# Designing a minibinder against archaeal Gar1

The target is the archaeal H/ACA RNA-protein complex protein Gar1.

Target sequence: MLVLGKVIRVTREGRLIVKARAVPKLGADVYDSAANLVGLVYDIIGPVSSPYVVVKVTSPRIRKPHYLLNRLLYATEVARRLRGVRR

Starting binder: SEEERRKKREVAEKVKEKLEEKGKYEVTAFVKKKFLEITVKKKGEKHPINIIINGGPWFSDPEAADDLYEIIEFIVNQ

All structures and effects described here are a structural model's predictions, plausible but untested by experiment.

## Design 1

Problem: What follows from mutating Asp67 to Thr and Phe74 to His in the starting binder's third helix?

Solution: The pair is predicted to be strongly deleterious, so the starting binder remains the baseline. Uncharged Thr67 loses the aspartate's salt bridge to target Arg15. His74 still rests against target Ile8 and Arg9, but is more polar than phenylalanine. Either change could be responsible.

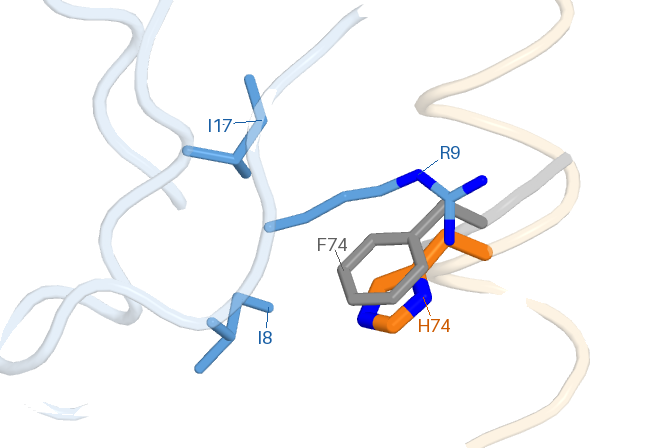
Phe74 to His beside target Ile8, Arg9 and Ile17, with the old side chain gray, the new one orange and target residues blue. Dashes in these pictures mark polar contacts in a single prediction; only those that persist from model to model count as bonds in the text.

## Design 2

Problem: How does the binder fare with Ala64 to Ser and Leu68 to Met, in the same helix?

Solution: This design is computed to be unfavorable and is dropped. Position 64 makes no lasting target contact before or after, and Met68 loses the leucine's faint touch on target Ile45. These small differences do not explain the result.

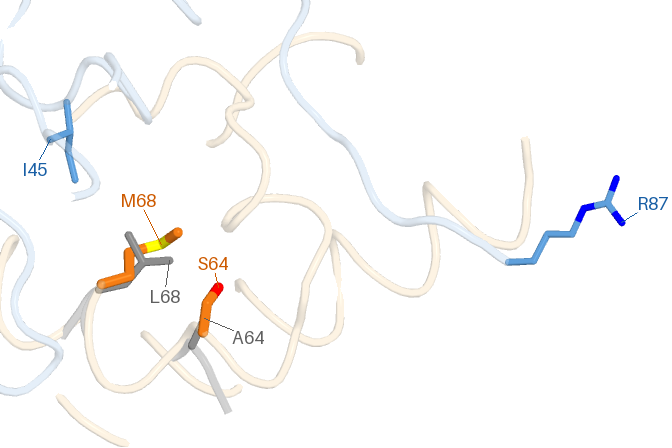
Leu68 to Met and Ala64 to Ser, with target Ile45 and Arg87.

## Design 3

Problem: What is the effect of Asp67 to Glu with Glu70 to Thr?

Solution: Together they are predicted to be beneficial, and both enter the baseline. The longer Glu67 keeps the salt bridge to target Arg15 and also packs against it, despite lying near the like-charged target Glu13. Thr70 gives up a salt bridge to target Arg9 and a hydrogen bond to the Arg12 backbone. The extra reach at 67 may outweigh those losses, though neither mutation is tested alone.

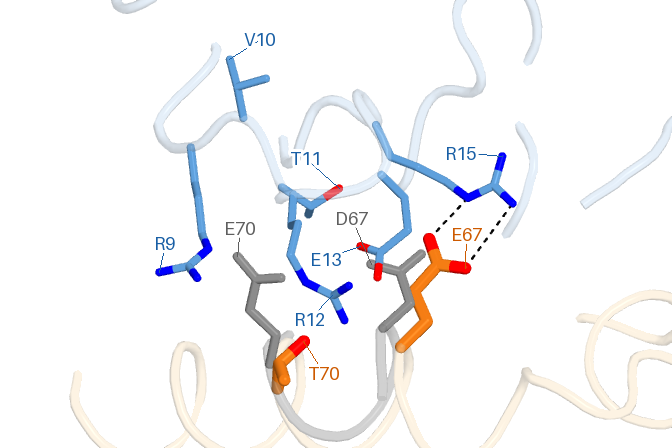
Asp67 to Glu and Glu70 to Thr, with target Arg9, Thr11, Arg12, Glu13 and Arg15.

## Design 4

Problem: What happens with Ile52 to Thr in the binder's third strand, Gly55 to Asn in the following loop, and Ile75 to Met in the third helix?

Solution: The combination is computed to be highly unfavorable and is discarded. Asn55 adds contacts with target Tyr42, but backbone hydrogen bonds vanish between binder position 52 and target Gly46, and between binder Asn54 and target Ile44. Met75 still meets target Ile45 and Tyr52. Disrupted strand pairing is a likely cause.

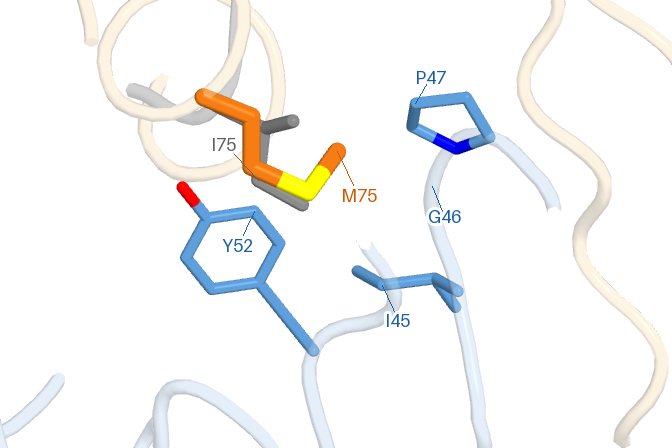
Ile75 to Met, with target Ile45, Gly46, Pro47 and Tyr52.

## Design 5

Problem: How do the strand mutations Ile52 to Thr and Ile53 to Val compare with the baseline?

Solution: They are predicted to be neutral and are not kept. Thr52 preserves the backbone pairing with target Gly46 and adds a hydrogen bond to it, while the shorter Val53 only grazes target Ile45. Threonine at 52 is therefore compatible with the pairing.

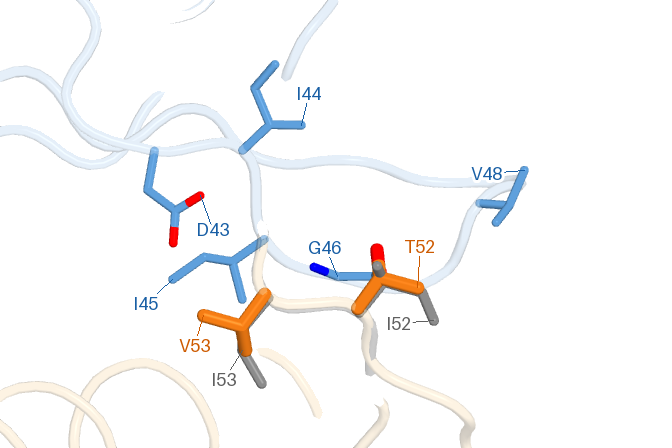
Ile52 to Thr and Ile53 to Val, with target Asp43, Ile44, Ile45 and Gly46.

## Design 6

Problem: What results from Asn50 to Lys in the strand, Trp58 to Ile in the second helix, and Ile71 to Trp in the third?

Solution: This set is computed to be favorable and becomes the baseline. Trp71 leaves the isoleucine's contacts with target Thr11 and Ile17, keeps Ile45, and reaches Tyr42, Asp43 and Val54, which Trp58 used to cover. The smaller Ile58 retains only target Tyr42, so the large ring seems to take over this surface from another helix. Binder Asp61 gains a salt bridge to target Arg15, while position 50 stays peripheral.

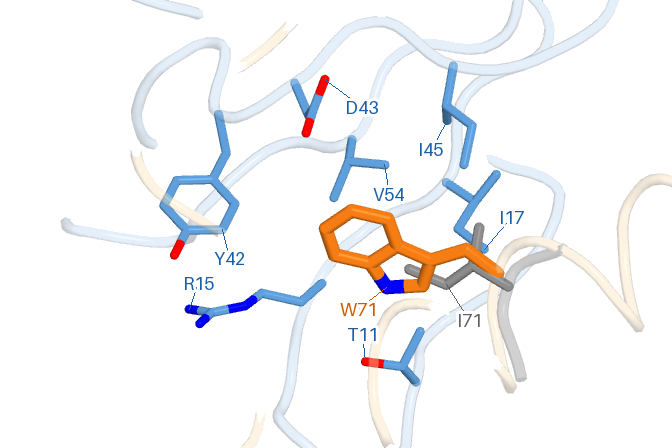
Ile71 to Trp, with target Thr11, Ile17, Tyr42, Asp43, Ile45 and Val54.

## Design 7

Problem: What do the loop mutation Asp61 to Gly and the helix mutation Ile75 to Met do?

Solution: They are predicted to be severely deleterious, and the baseline stands. The model finds no reliable bound arrangement, so new contacts cannot be read. Glycine cannot form the salt bridge to target Arg15, and flexible methionine may fit target Ile45 and Tyr52 less well than branched isoleucine.

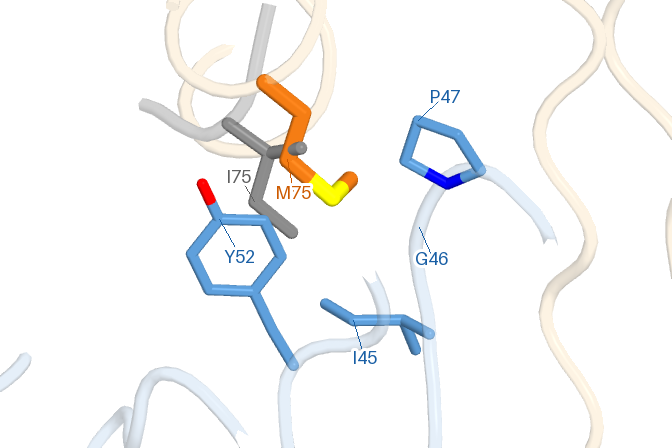
Ile75 to Met, with target Ile45, Gly46, Pro47 and Tyr52.

## Design 8

Problem: What is the outcome of Lys50 to Glu, Ile53 to Val, Phe74 to Ile and, at the binder's C-terminus, Gln78 to Asn?

Solution: The net effect is computed to be neutral, and none is adopted. Ile74 keeps target Arg9 and Ile17 but loses Ile8, which Asn78 picks up along with a hydrogen bond to target Tyr52. Val53 still packs against target Ile45. Position 50 hardly engages the target, which may be why its charge reversal is tolerated.

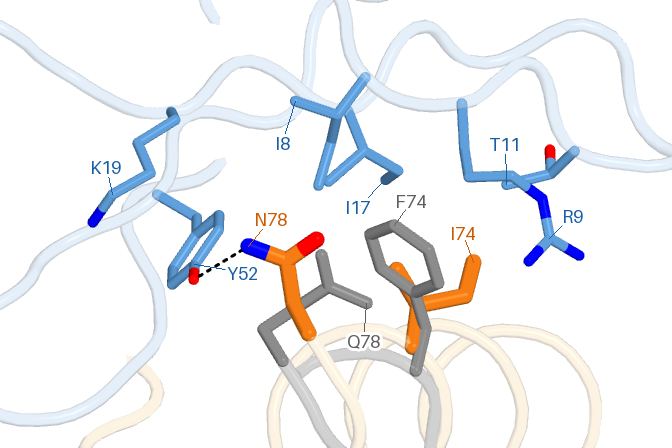
Phe74 to Ile and Gln78 to Asn, with target Ile8, Arg9, Ile17 and Tyr52.

## Design 9

Problem: How does the binder respond to Ile52 to Thr, Thr70 to Glu and Trp71 to Ile?

Solution: The response is predicted to be neutral, leaving the baseline unchanged. Glu70 forms salt bridges with target Arg9 and Arg12, and Thr52 maintains the strand pairing. Ile71 contacts target Ile17 and Ile45 but gives up the ring's hold on Tyr42, Asp43 and Val54. Better charge pairing may offset the lost packing.

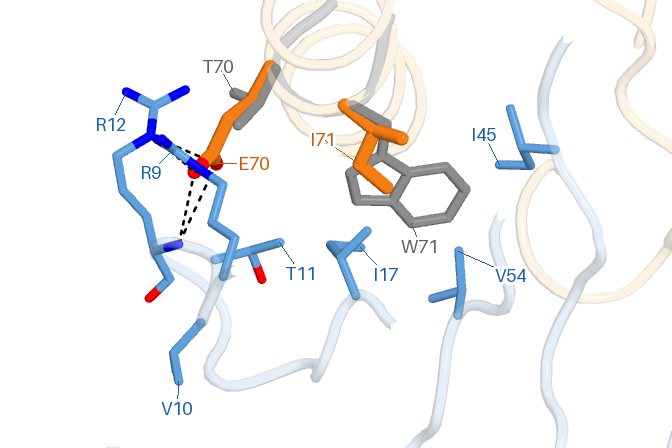
Trp71 to Ile and Thr70 to Glu, with target Arg9, Arg12, Ile17, Ile45 and Val54.

## Design 10

Problem: What comes of Ile49 to Leu and Ile52 to Met in the strand, plus Glu67 to Phe and Gln78 to Asp?

Solution: Computed to be very unfavorable, this design is dropped. No dependable complex emerges. Phenylalanine cannot replace the salt bridge between Glu67 and target Arg15, and methionine favors strands less than isoleucine does, but the cause remains uncertain.

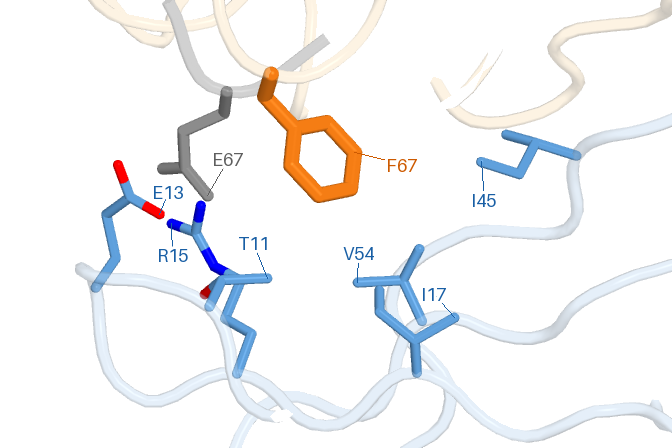
Glu67 to Phe, with target Thr11, Glu13 and Arg15.

## Design 11

Problem: What is expected from Ile49 to Leu, Asp61 to Asn, Glu67 to Gln and Phe74 to Leu?

Solution: These mutations are predicted to be deleterious and are not retained. The amides at 61 and 67 resemble the acids in shape but lack their charge, and neither forms a salt bridge with target Arg15. Leu49 gains packing on target Pro47, while Leu74 loses target Ile8. The missing charges are the likeliest explanation.

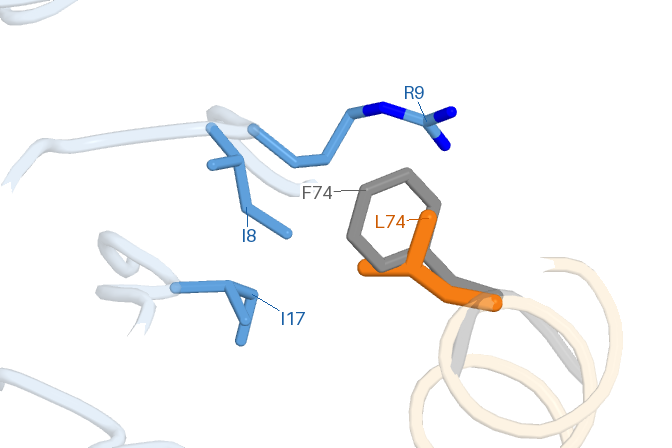
Phe74 to Leu, with target Ile8, Arg9 and Ile17.

## Design 12

Problem: What happens with Pro57 to Glu in the second helix and Gln78 to Leu?

Solution: The pair is computed to be strongly unfavorable and is set aside. Glu57 keeps the proline's contact with target Tyr42 and adds Leu82, while Leu78 settles against target Tyr52. These added contacts leave the decline unexplained.

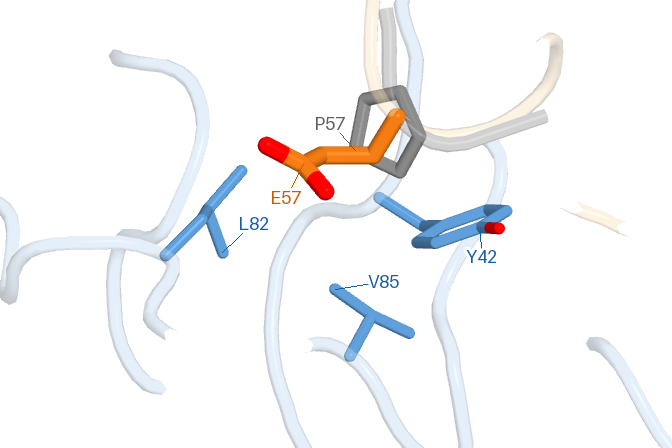
Pro57 to Glu, with target Tyr42, Leu82 and Val85.

## Design 13

Problem: How do Ile51 to Val, Asn54 to Met, Glu67 to Asp and Phe74 to Met affect the binder?

Solution: Their effect is predicted to be highly deleterious, so the baseline holds. The binder cannot be placed with confidence. Asn54, just past the strand, hydrogen-bonds to the backbone of target Ile44 with its side chain, which methionine cannot mimic. That loss is a plausible cause, though the other mutations also alter interface residues.

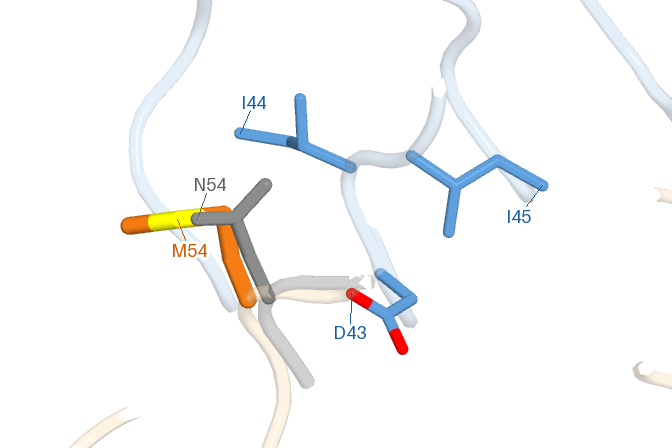
Asn54 to Met, with target Asp43, Ile44 and Ile45.

## Design 14

Problem: What follows from Leu68 to Phe with Trp71 to Tyr?

Solution: This design is computed to be markedly unfavorable and is discarded. Tyr71 keeps target Ile45 and Val54 but trades Tyr42 and Asp43 for Thr11 and Ile17. Phe68 presses against target Asp43, and binder Asp61 loses its salt bridge to target Arg15. Since isoleucine at 71 is tolerated in Design 9, lost tryptophan contacts may matter less than the bulky Phe68 or the tyrosine's hydroxyl in a nonpolar patch.

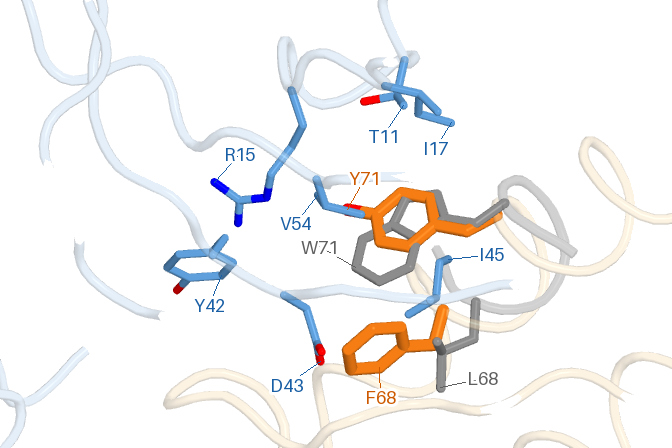
Trp71 to Tyr and Leu68 to Phe, with target Arg15, Ile17, Tyr42, Asp43, Ile45 and Val54.

## Design 15

Problem: What is the result of Ile53 to Arg, Gly55 to His, Asp61 to Gln and Ile75 to Tyr?

Solution: The set is predicted to be severely deleterious and is not kept. No trustworthy binding mode is found. Arg53 and Tyr75 introduce larger, more polar groups where isoleucines met target Ile45, His55 adds bulk where glycine's backbone bonded to target Asp43, and Gln61 removes a charge facing target Arg15. Any of these could contribute.

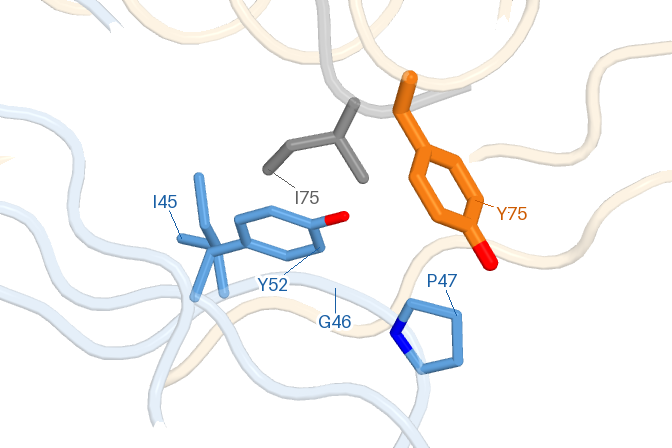
Ile75 to Tyr, with target Ile45, Gly46, Pro47 and Tyr52.

## Design 16

Problem: How does the binder fare with Ile52 to Thr, Pro57 to Asp, Glu63 to Ala in a loop, and Thr70 to Glu?

Solution: The combination is computed to be favorable, and all four join the baseline. Glu70 regains its salt bridge to target Arg9 and its hydrogen bond to the Arg12 backbone, now with Trp71 in place. Thr52 adds a hydrogen bond to target Gly46, and Asp57 keeps target Tyr42 while reaching Arg86. Ala63 removes a negative charge near target Glu13. Comparison with Design 9 suggests that Glu70 and Trp71 complement each other, but no mutation is isolated.

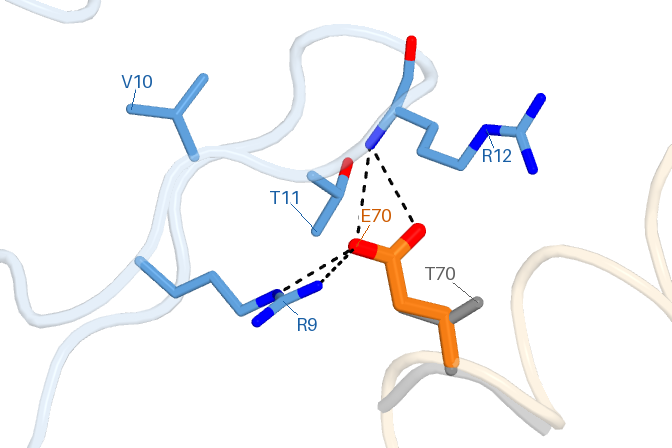
Thr70 to Glu, with target Arg9, Val10, Thr11 and Arg12.

## Design 17

Problem: What do Ile51 to Val and Phe74 to Leu change?

Solution: They are predicted to be neutral, and the baseline stays. Val51 keeps target Gly46 but loses Ile45 and Pro47, while Leu74 covers target Ile8, Arg9 and Ile17 as phenylalanine does. Both sites seem to accept a smaller hydrophobic residue.

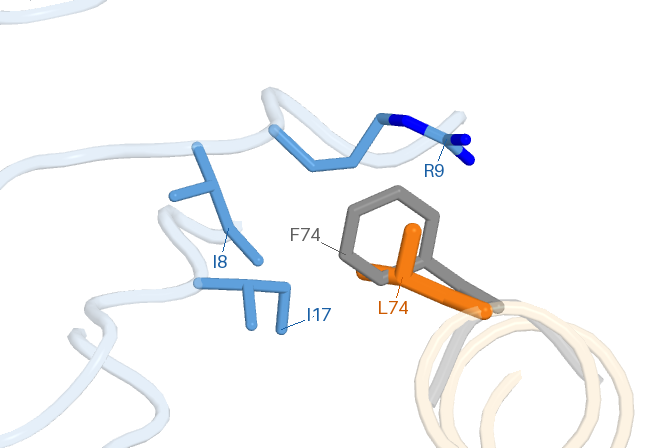
Phe74 to Leu, with target Ile8, Arg9 and Ile17.

## The final binder

Design 16 is the best overall, predicted to be far more favorable than the start and to have a confidently modelled interface. It carries Asn50 to Lys, Ile52 to Thr, Pro57 to Asp, Trp58 to Ile, Glu63 to Ala, Asp67 to Glu and Ile71 to Trp.

Final sequence: SEEERRKKREVAEKVKEKLEEKGKYEVTAFVKKKFLEITVKKKGEKHPIKITINGGDIFSDPAAADELYEWIEFIVNQ

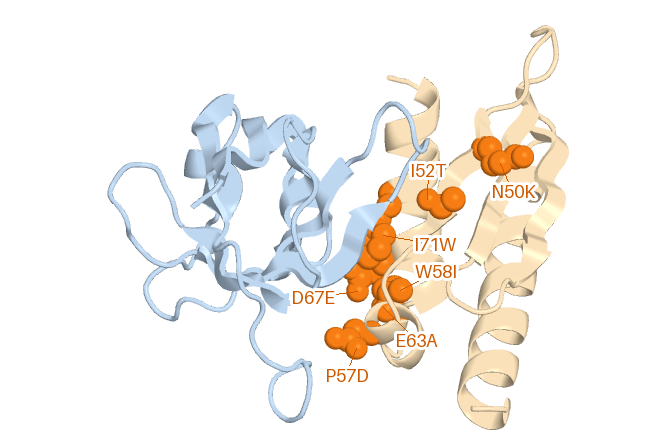
The final complex, with the target pale blue, the binder pale orange and side chains that differ from the start as orange spheres.

## What Gar1 wants from a binder

The predictions favor a binder whose positions 52 to 55 hydrogen-bond along target Asp43 to Gly46, with Thr or Ile at 52, Asn at 54 and Gly at 55. They favor nonpolar cover for target Ile45 from binder Ile51, Ile53, Ile75 and Trp71, with the smaller Ile58 accompanying that tryptophan. Valine is tolerated at 51 and 53, and Phe, Leu or Ile suits position 74, over target Arg9 and Ile17.

Around this core, the model favors acids facing arginines: binder Asp61 and Glu67 for target Arg15, and binder Glu70 for target Arg9.

Although mutations always come in groups, the predictions argue against removing the charge at 61 or 67, disturbing the strand pairing, or replacing Leu68 or Ile75 with the longer or bulkier residues tried here.